# Nanobody substitutions against a Perkinsus BAG domain protein

The target is a BAG domain-containing protein from Perkinsus: MSALSQETCGALEELDRQLADIEAEVRQVEGELDSGCLTPERAQHVLAQVEARLDKLQFRGIDEIETGNLHSGKETAKYARKELVRRAEQLSQKIESIFRHLHAAA

The starting binder is a nanobody: QVQLAESGGGLVQAGGSLRLSCAASGRPPSVDATGWFRQAPGKERDFVAGIKLSRERIYYADSVKGRFTITRDNYKNTLYLQMDSLKPEDTAVYYCKGRYKDAATGRYFSVWGQGTLVTVSS

A model of the two together, with the target as the first chain:
């Protein structure tokens, strides 16, 4: 594997870890809201911080990964990037939906 | 298609100020986020400042907080970067970026400007 391919795969793995952490945090907020362990006001605060992390991950990270110039591992990297894009957009929509629900209940 | 054009770059002495502009043309359907990046010679492109439109959240890189101000004129579809207290390490080509949602496909895409050079002399 070329140095460029290794660098790109490393970046994708790091973005994957960050996205997975954000996904888990959103799931925890949902669970705590459902169980009554978290107030809507506190949930809004936590979700705002989580949303900011996701915004940075998309705008500064995932969007900027280039796979078209790879000599080896190109299709694997392309697929991994595409999955990160899909997951991040889906999570963004989910966070927005939770905010709308919390705002309507306030 | 959306096209971005930066302007306002130039040569300025340390401690000085510049204001960058980024005009969007081609009628972008929905702006998700917009911001500024910069690339110094031999370095990777770094984030400078951005706006996420859904909550009007503004983000700055730590290195520019308190010195740079990002604003957007929604009427003119123009993004600005006011750069005060400039330092030699701010020397770079500055790029604006827009993140848009295609109404027909629902997919997000990014558009970059061509860049404007800012040189800060000692």
């Amino acid at each position: 594997m070329s140095a460029l391919s290794q660098e790109t795969c490393g970046a994708l793995e790091e973005l994957d870890r960050q996205l997975a952490d954000i996904e888990a945090e959103v799931r925890q907020v949902e669970g705590e809201l459902d169980s009554g362990c978290l107030t809507p006001e506190r949930a809004q605060h936590v979700l705002a911080q989580v949303e900011a992390r996701l915004d940075k991950l998309q705008f500064r990270g995932i969007d900027e990964i280039e796979t078209g110039n790879l000599h080896s591992g190109k299709e694997t990297a392309k697929y991994a990037r595409k999955e990160l894009v899909r997951r991040a957009e889906q999570l963004s929509q989910k966070i927005e939906s939770i905010f709308r629900h919390l705002h309507a209940a306030a | 298609q959306v096209q971005l054009a930066e302007s306002g770059g130039g040569l300025v002495q340390a401690g000085g100020s510049l204001r960058l502009s980024c005009a969007a043309s081609g009628r972008p359907p929905s702006v998700d986020a917009t911001g500024w990046f910069r690339q110094a010679p031999g370095k990777e492109r770094d984030f400078v400042a951005g706006i996420k439109l859904s909550r009007e959240r503004i983000y700055y890189a730590d290195s520019v907080k308190g010195r740079f101000t990002i604003t957007r004129d929604n009427y003119k579809n123009t993004l600005y970067l006011q750069m005060d207290s400039l330092k030699p390490e701010d020397t770079a080509v500055y790029y604006c970026k827009g993140r848009y949602k295609d109404a027909a496909t629902g997919r997000y895409f990014s558009v970059w400007g061509q860049g404007t050079l800012v040189t800060v002399s000692s």

The site is a mostly helical surface where the target's Phe59 lies among acidic residues, including Glu51, Asp55, Asp63, Glu89 and Glu96. Numbering is sequential along each chain, with no antibody scheme. All structures and effects on binding here come from computation, not experiment. Each variant is built on the running best and compared with it.

## 1. Lys101 to Arg and Ser110 to Asp

In the binder's CDR3, Lys101 has no lasting contact and Ser110 grazes the target's Asp63. Together, these substitutions likely favor complex formation, and the variant becomes the running best.

Arg101 only brushes the target's Gln93, while Asp110 sits near the like charges of its Asp63 and Glu89. The gain may instead come from a shifted pose, in which the binder's framework residues Gln39 and Arg45 hydrogen-bond to the target's Glu66 and Asp63 backbone, respectively.

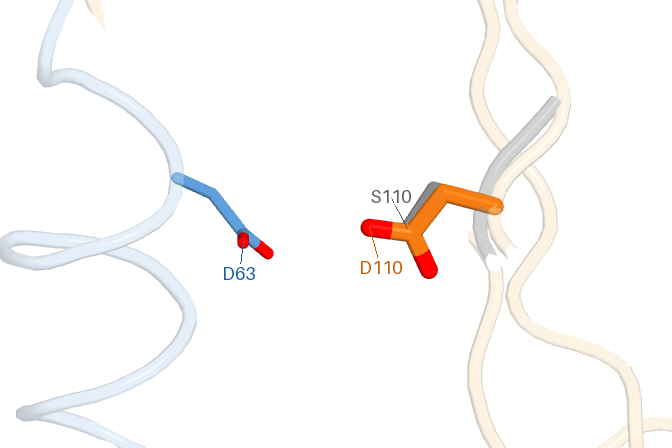
Ser110 to Asp near Asp63, with the old binder laid onto the new pose, the old side chain gray, the new one orange and target residues blue. In every panel, a dashed line is a polar contact in that particular model; the description keeps to bonds found in a majority of the models.

## 2. Gly50 to Ile

Gly50, in CDR2, lightly touches the target's Phe59. With Ile engineered here, the target is predicted to find the binder a far looser partner.

Ile50 rests against that ring, but the binder's Lys52 loses its hydrogen bonds to the target's Gln58 and Ser92. A side chain here may disturb the neighboring fit. Gly50 stays.

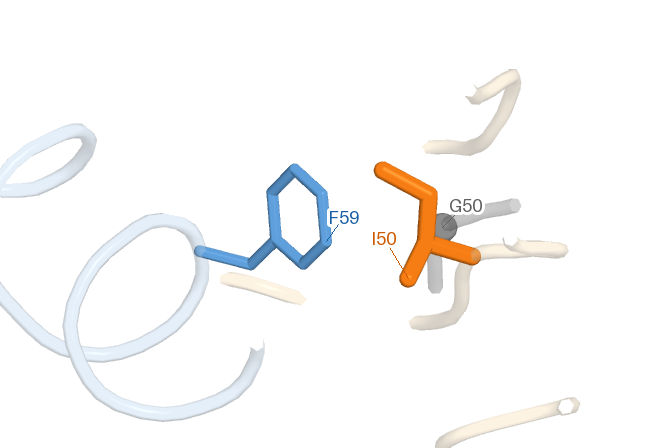
Gly50 to Ile beside the target's Phe59.

## 3. Arg57 to Phe and Arg101 to Ser

Arg57, in CDR2, forms salt bridges with the target's Glu51 and Asp55, while Arg101 skims its Gln93. Computationally, this variant binds much less favorably than the running best.

No reliable pose emerges. Losing the salt bridges is the likelier cause, though the pair does not isolate it.

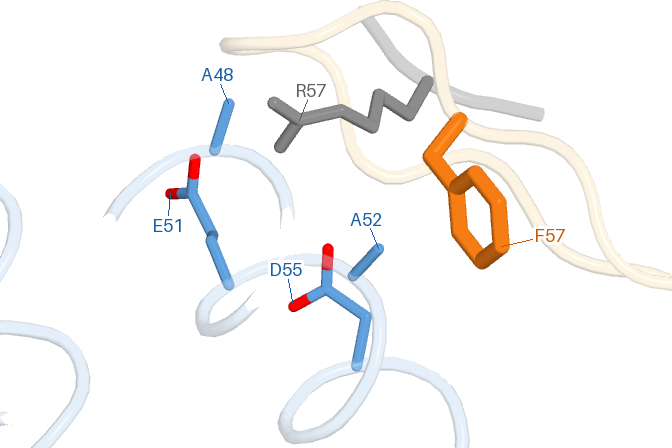
Arg57 to Phe near the target's Ala48, Glu51, Ala52 and Asp55.

## 4. Ala33 to Ile and Arg101 to Gln

Ala33, in CDR1, lies against the target's Phe59, and Arg101 is at the edge of the interface. These substitutions probably impair binding severely.

The complex cannot be modelled with confidence. Branched Ile may be too bulky where Ala fits, but Gln101 could also contribute.

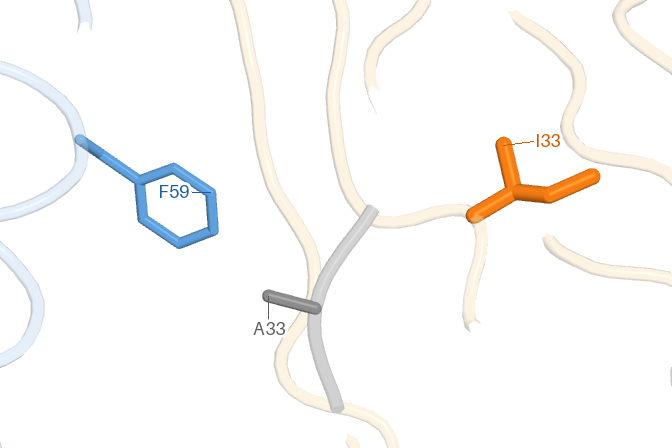
Ala33 to Ile beside the target's Phe59, with the variant laid onto the earlier pose.

## 5. Arg55 to Ile

The binder's Arg55, in CDR2, pairs with the target's Glu51 and Glu96 and leans on its Phe99. In silico, the variant's affinity falls far below the running best.

Its placement is uncertain. Ile offers a nonpolar surface but presumably lacks the reach and charge to engage the glutamates.

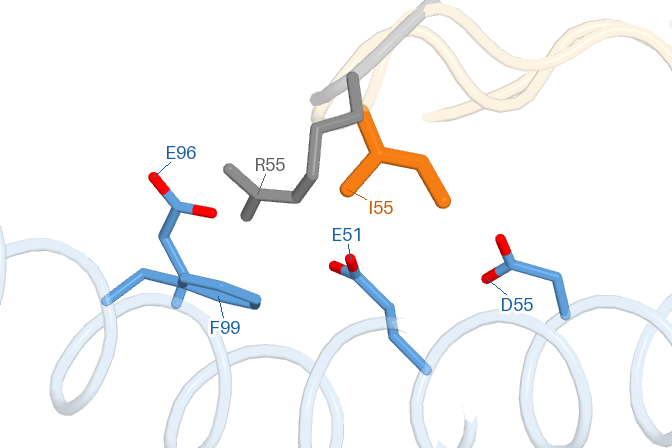
Arg55 to Ile, laid onto the earlier pose, with the target's Glu51, Asp55, Glu96 and Phe99.

## 6. Arg55 to Gln and Tyr108 to Asn

Arg55 bridges the same glutamates, while Tyr108, in CDR3, covers the target's Glu89 and hydrogen-bonds to its Gln93. The pair likely disfavors complex formation strongly.

No convincing arrangement is found. Both amides can hydrogen-bond, but Gln lacks the charge and Asn the broad ring, and either loss could matter.

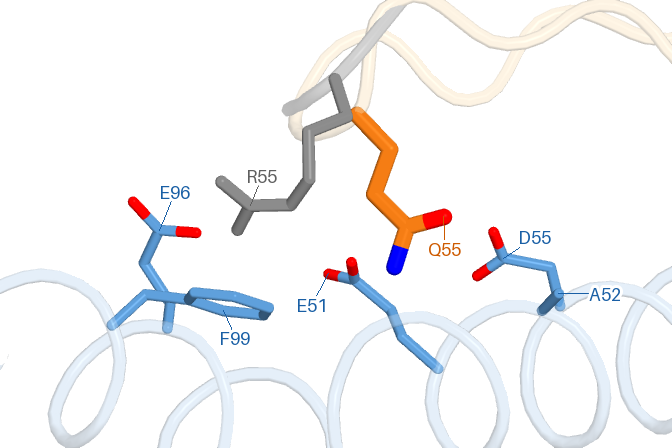
Arg55 to Gln, laid onto the earlier pose, near the target's Glu51, Glu96 and Phe99.

## 7. Gly50 to Asp and Tyr59 to Arg

Gly50 is near the target's Phe59. The binder's Tyr59, also in CDR2, lies along the target's Asp55, Lys56 and Phe59, hydrogen-bonding to Asp55. The target is expected to find this variant a much looser partner.

The pose is unresolved. Asp50 may put charge against a nonpolar ring, while Arg59 gives up an aromatic surface.

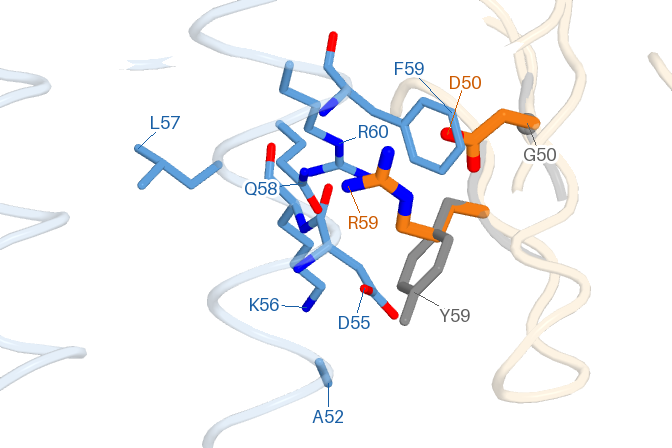
Gly50 to Asp and Tyr59 to Arg, laid onto the earlier pose, near the target's Asp55, Lys56 and Phe59.

## 8. Arg55 to Phe and Tyr108 to Lys

The binder's Arg55 contacts the target's Glu51, Glu96 and Phe99, and Tyr108 contacts its Glu89 and Gln93. Computed binding is far less favorable than for the running best.

No dependable pose results, although the new residues might seem to complement the target's Phe99 and Glu89. Removing the charge at binder position 55 is again a plausible cause.

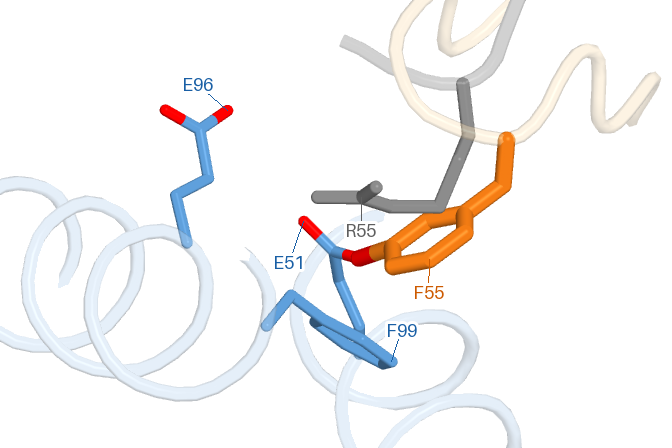
Arg55 to Phe with the target's Glu51, Glu96 and Phe99.

## 9. Thr34 to Phe and Gly50 to Met

Thr34, in CDR1, and Gly50 both have marginal contact with the target's Phe59. The substitutions probably impair binding.

Phe34 remains peripheral, while Met50 presses against the target's Asp55 and Phe59. The framework hydrogen bonds gained in variant 1 disappear, suggesting that added bulk displaces the binder.

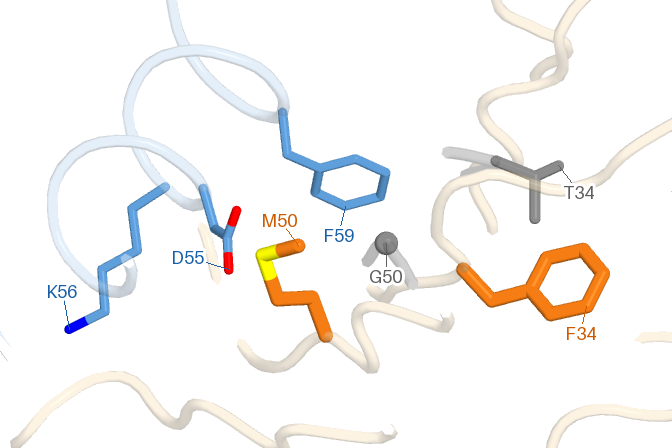
Thr34 to Phe and Gly50 to Met near the target's Asp55, Lys56 and Phe59.

## 10. Gly50 to Ser and Arg57 to Lys

Gly50 borders the target's Phe59, and Arg57 pairs with its Glu51 and Asp55. In silico, affinity declines steeply relative to the running best.

Even these mild changes leave no trustworthy pose. Lys keeps the charge but may not span both acids as Arg does, or Ser50 may already be too large.

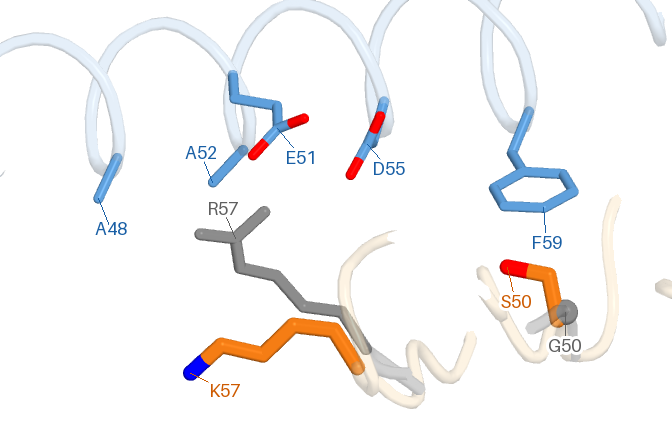
Gly50 to Ser and Arg57 to Lys, laid onto the earlier pose, near the target's Glu51, Asp55 and Phe59.

## 11. Arg57 to Tyr

This variant changes only Arg57, the binder's link to the target's Glu51 and Asp55. The substitution likely disfavors complex formation heavily.

The binder cannot be placed reliably. Arg57 therefore appears important in itself, presumably because a neutral ring cannot replace its salt bridges.

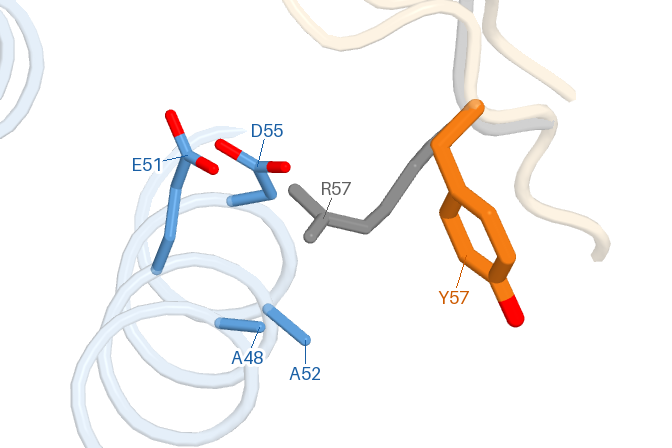
Arg57 to Tyr, laid onto the earlier pose, near the target's Glu51 and Asp55.

## 12. Thr34 to Tyr and Lys52 to His

Thr34 grazes the target's Phe59. Lys52, in CDR2, forms a salt bridge with the target's Asp55 and hydrogen-bonds to its Gln58 and Ser92. The target is predicted to find this binder a far looser partner.

The modelled pose is unreliable. Shorter and mostly neutral, His may fail to sustain that network, though Tyr34 is not ruled out here.

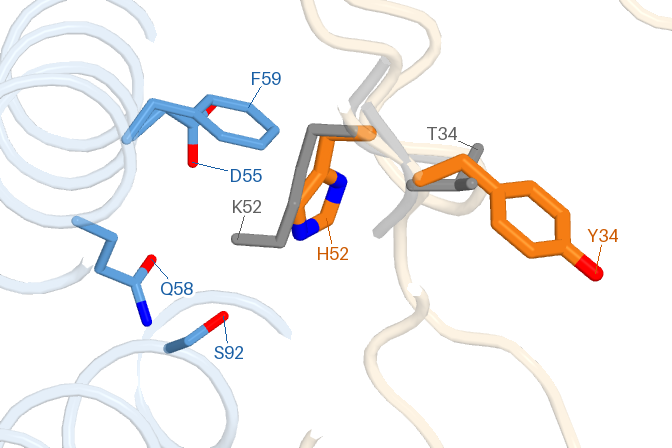
Thr34 to Tyr and Lys52 to His, laid onto the earlier pose, with the target's Asp55, Gln58, Phe59 and Ser92.

## 13. Asp32 to Thr

Asp32, in CDR1, makes no persistent contact with the target. Computationally, the Thr variant binds favorably compared with the running best and replaces it.

Thr32 hydrogen-bonds to the target's Glu89, which also gains a salt bridge from the binder's Lys52. The binder's Ser54 now bonds to the target's Glu96, though Arg55 loses its bridge there. Removing a negative charge probably eases the approach to this acidic surface.

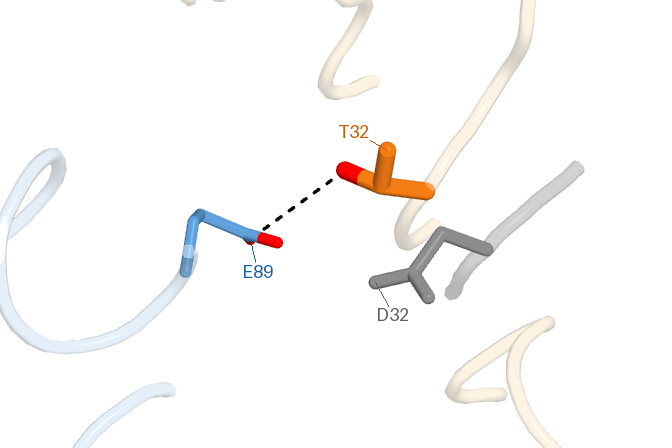
Asp32 to Thr beside the target's Glu89.

## 14. Lys97 to Gly and Tyr108 to Phe

Lys97, in CDR3, pairs with the target's Asp63 but sits near its Arg81. Tyr108 rests on the target's Glu89 and bonds to its Gln93. The substitutions probably make no difference to binding, and neither is kept.

Gly97 loses contact, while Phe108 retains Glu89 without the hydrogen bond. Relief of repulsion from Arg81 may offset the lost salt bridge.

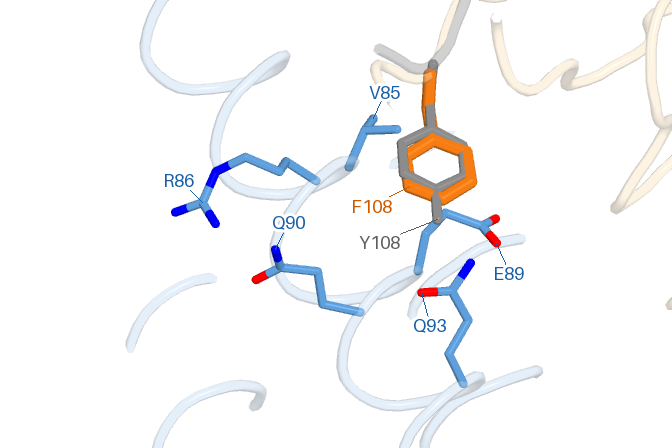
Tyr108 to Phe near the target's Val85, Glu89 and Gln93.

## 15. Thr34 to Tyr and Tyr108 to Trp

Thr34 skims the target's Phe59, and Tyr108 meets its Glu89 and Gln93. In silico, affinity improves, making this the running best.

Tyr34 still only brushes Phe59, whereas Trp108 spreads over the target's Arg86, Glu89, Gln90 and Gln93. The binder's Arg55 regains the target's Glu96, while Lys52 loses its bridge to the target's Asp55. Broader coverage may help, but neither substitution can be credited alone. Tolerance of Tyr34 here points to His52 as the problem in variant 12.

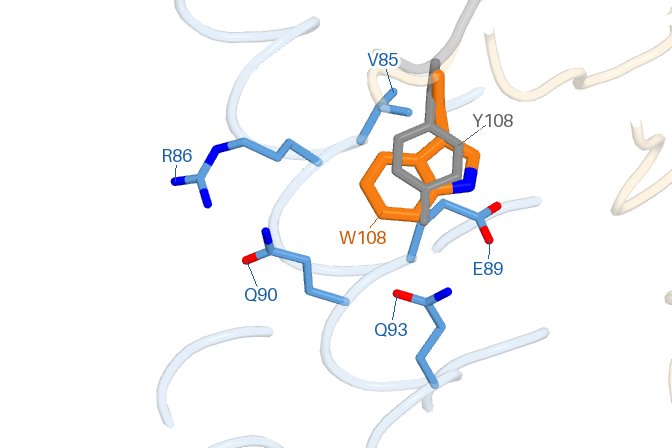
Tyr108 to Trp with the target's Arg86, Glu89, Gln90 and Gln93.

## 16. Trp108 to Tyr

The binder's Trp108 covers the target helix between Arg86 and Gln93. Returning to Tyr likely leaves complex formation about unaffected, so Trp stays.

Tyr108 contacts the target's Val85 and Glu89 and hydrogen-bonds to its Gln93. Either ring seems adequate, which suggests that Tyr34 contributes to the previous gain, although its contacts do not explain how.

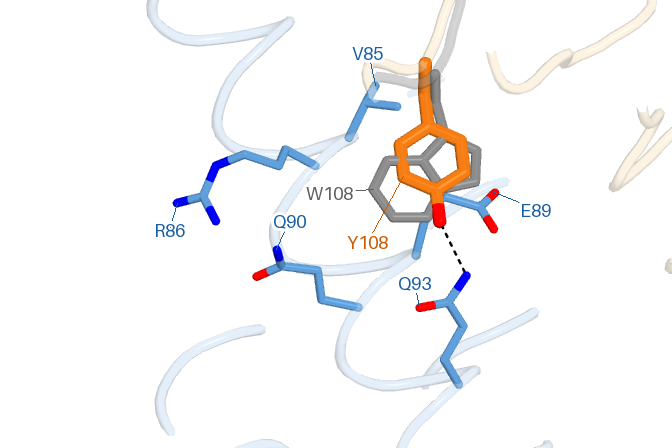
Trp108 to Tyr near the target's Val85, Glu89 and Gln93.

## 17. Arg57 to His and Arg99 to His

Arg57 bridges the target's Glu51 and Asp55. The binder's Arg99, in CDR3, bridges the target's Asp63 and Glu89 and bonds to its Gln58. The target is expected to find this variant a much looser partner.

No credible pose remains. His probably lacks the charge and reach for these pairings, though the two effects cannot be separated.

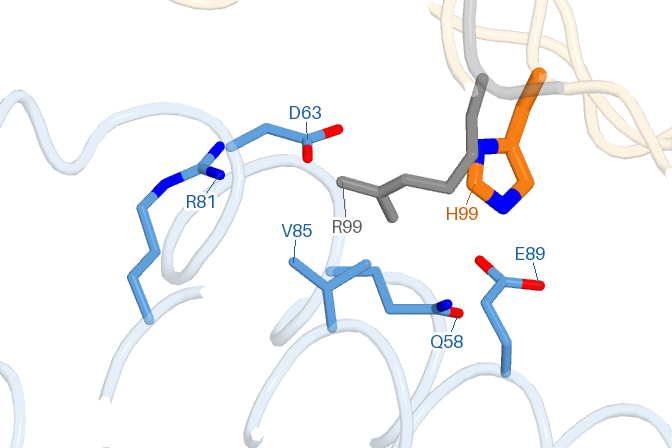
Arg99 to His with the target's Gln58, Asp63, Arg81, Val85 and Glu89.

## 18. Ile51 to Ala and Ser54 to Lys

In CDR2, Ile51 lightly touches the target's Phe59, and Ser54 hydrogen-bonds to its Glu96. Computationally, this variant binds unfavorably compared with the running best.

Ala51 remains marginal. Lys54 lies against Glu96 without the hydrogen bond and approaches the target's Arg100. Repulsion there, or weaker loop support from Ala, may explain the decline.

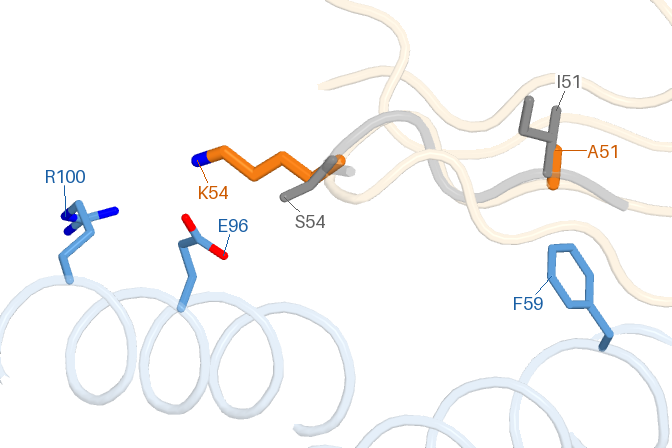
Ile51 to Ala and Ser54 to Lys with the target's Phe59, Glu96 and Arg100.

## The final design

The overall best is variant 15, which carries Asp32 to Thr, Thr34 to Tyr, Lys101 to Arg, Tyr108 to Trp and Ser110 to Asp. It has a confidently modelled interface and is predicted to bind far better than the starting design.

Its sequence is: QVQLAESGGGLVQAGGSLRLSCAASGRPPSVTAYGWFRQAPGKERDFVAGIKLSRERIYYADSVKGRFTITRDNYKNTLYLQMDSLKPEDTAVYYCKGRYRDAATGRWFDVWGQGTLVTVSS

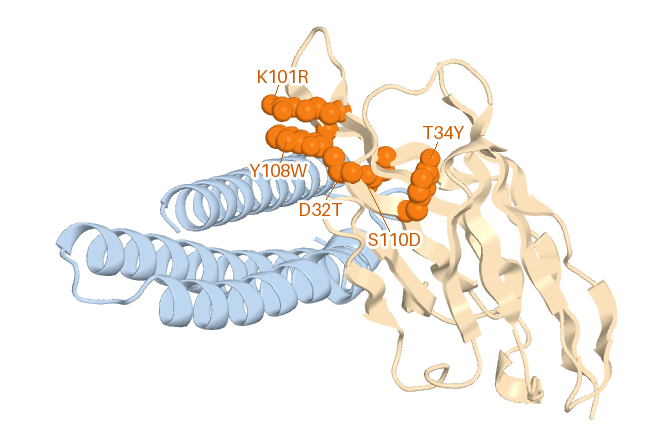
The final complex, with the target pale blue, the binder pale orange and side chains that differ from the start as orange spheres.

## What the target wants from a binder

The predictions favor long, positive side chains facing the target's acids. The clearest cases are the binder's Arg55, at the target's Glu51 and Glu96, and Arg57, at its Glu51 and Asp55. The binder's Lys52 and Arg99 also look worth keeping, though they are changed only in pairs, while Lys97 appears more dispensable.

Around the target's Phe59, the models favor small binder residues at Ala33 and Gly50, with aromatic Phe47 and Tyr59 alongside. Binder position 108 suits an aromatic ring over the target's Glu89, position 34 accepts Tyr, and positions 32 and 54 suit small hydroxyl side chains.

The predictions argue against neutralizing the CDR2 arginines, filling position 50 or keeping an acid at position 32. Extra positive charge is no sure gain either, since the target's Arg81 and Arg100 border its acidic surface.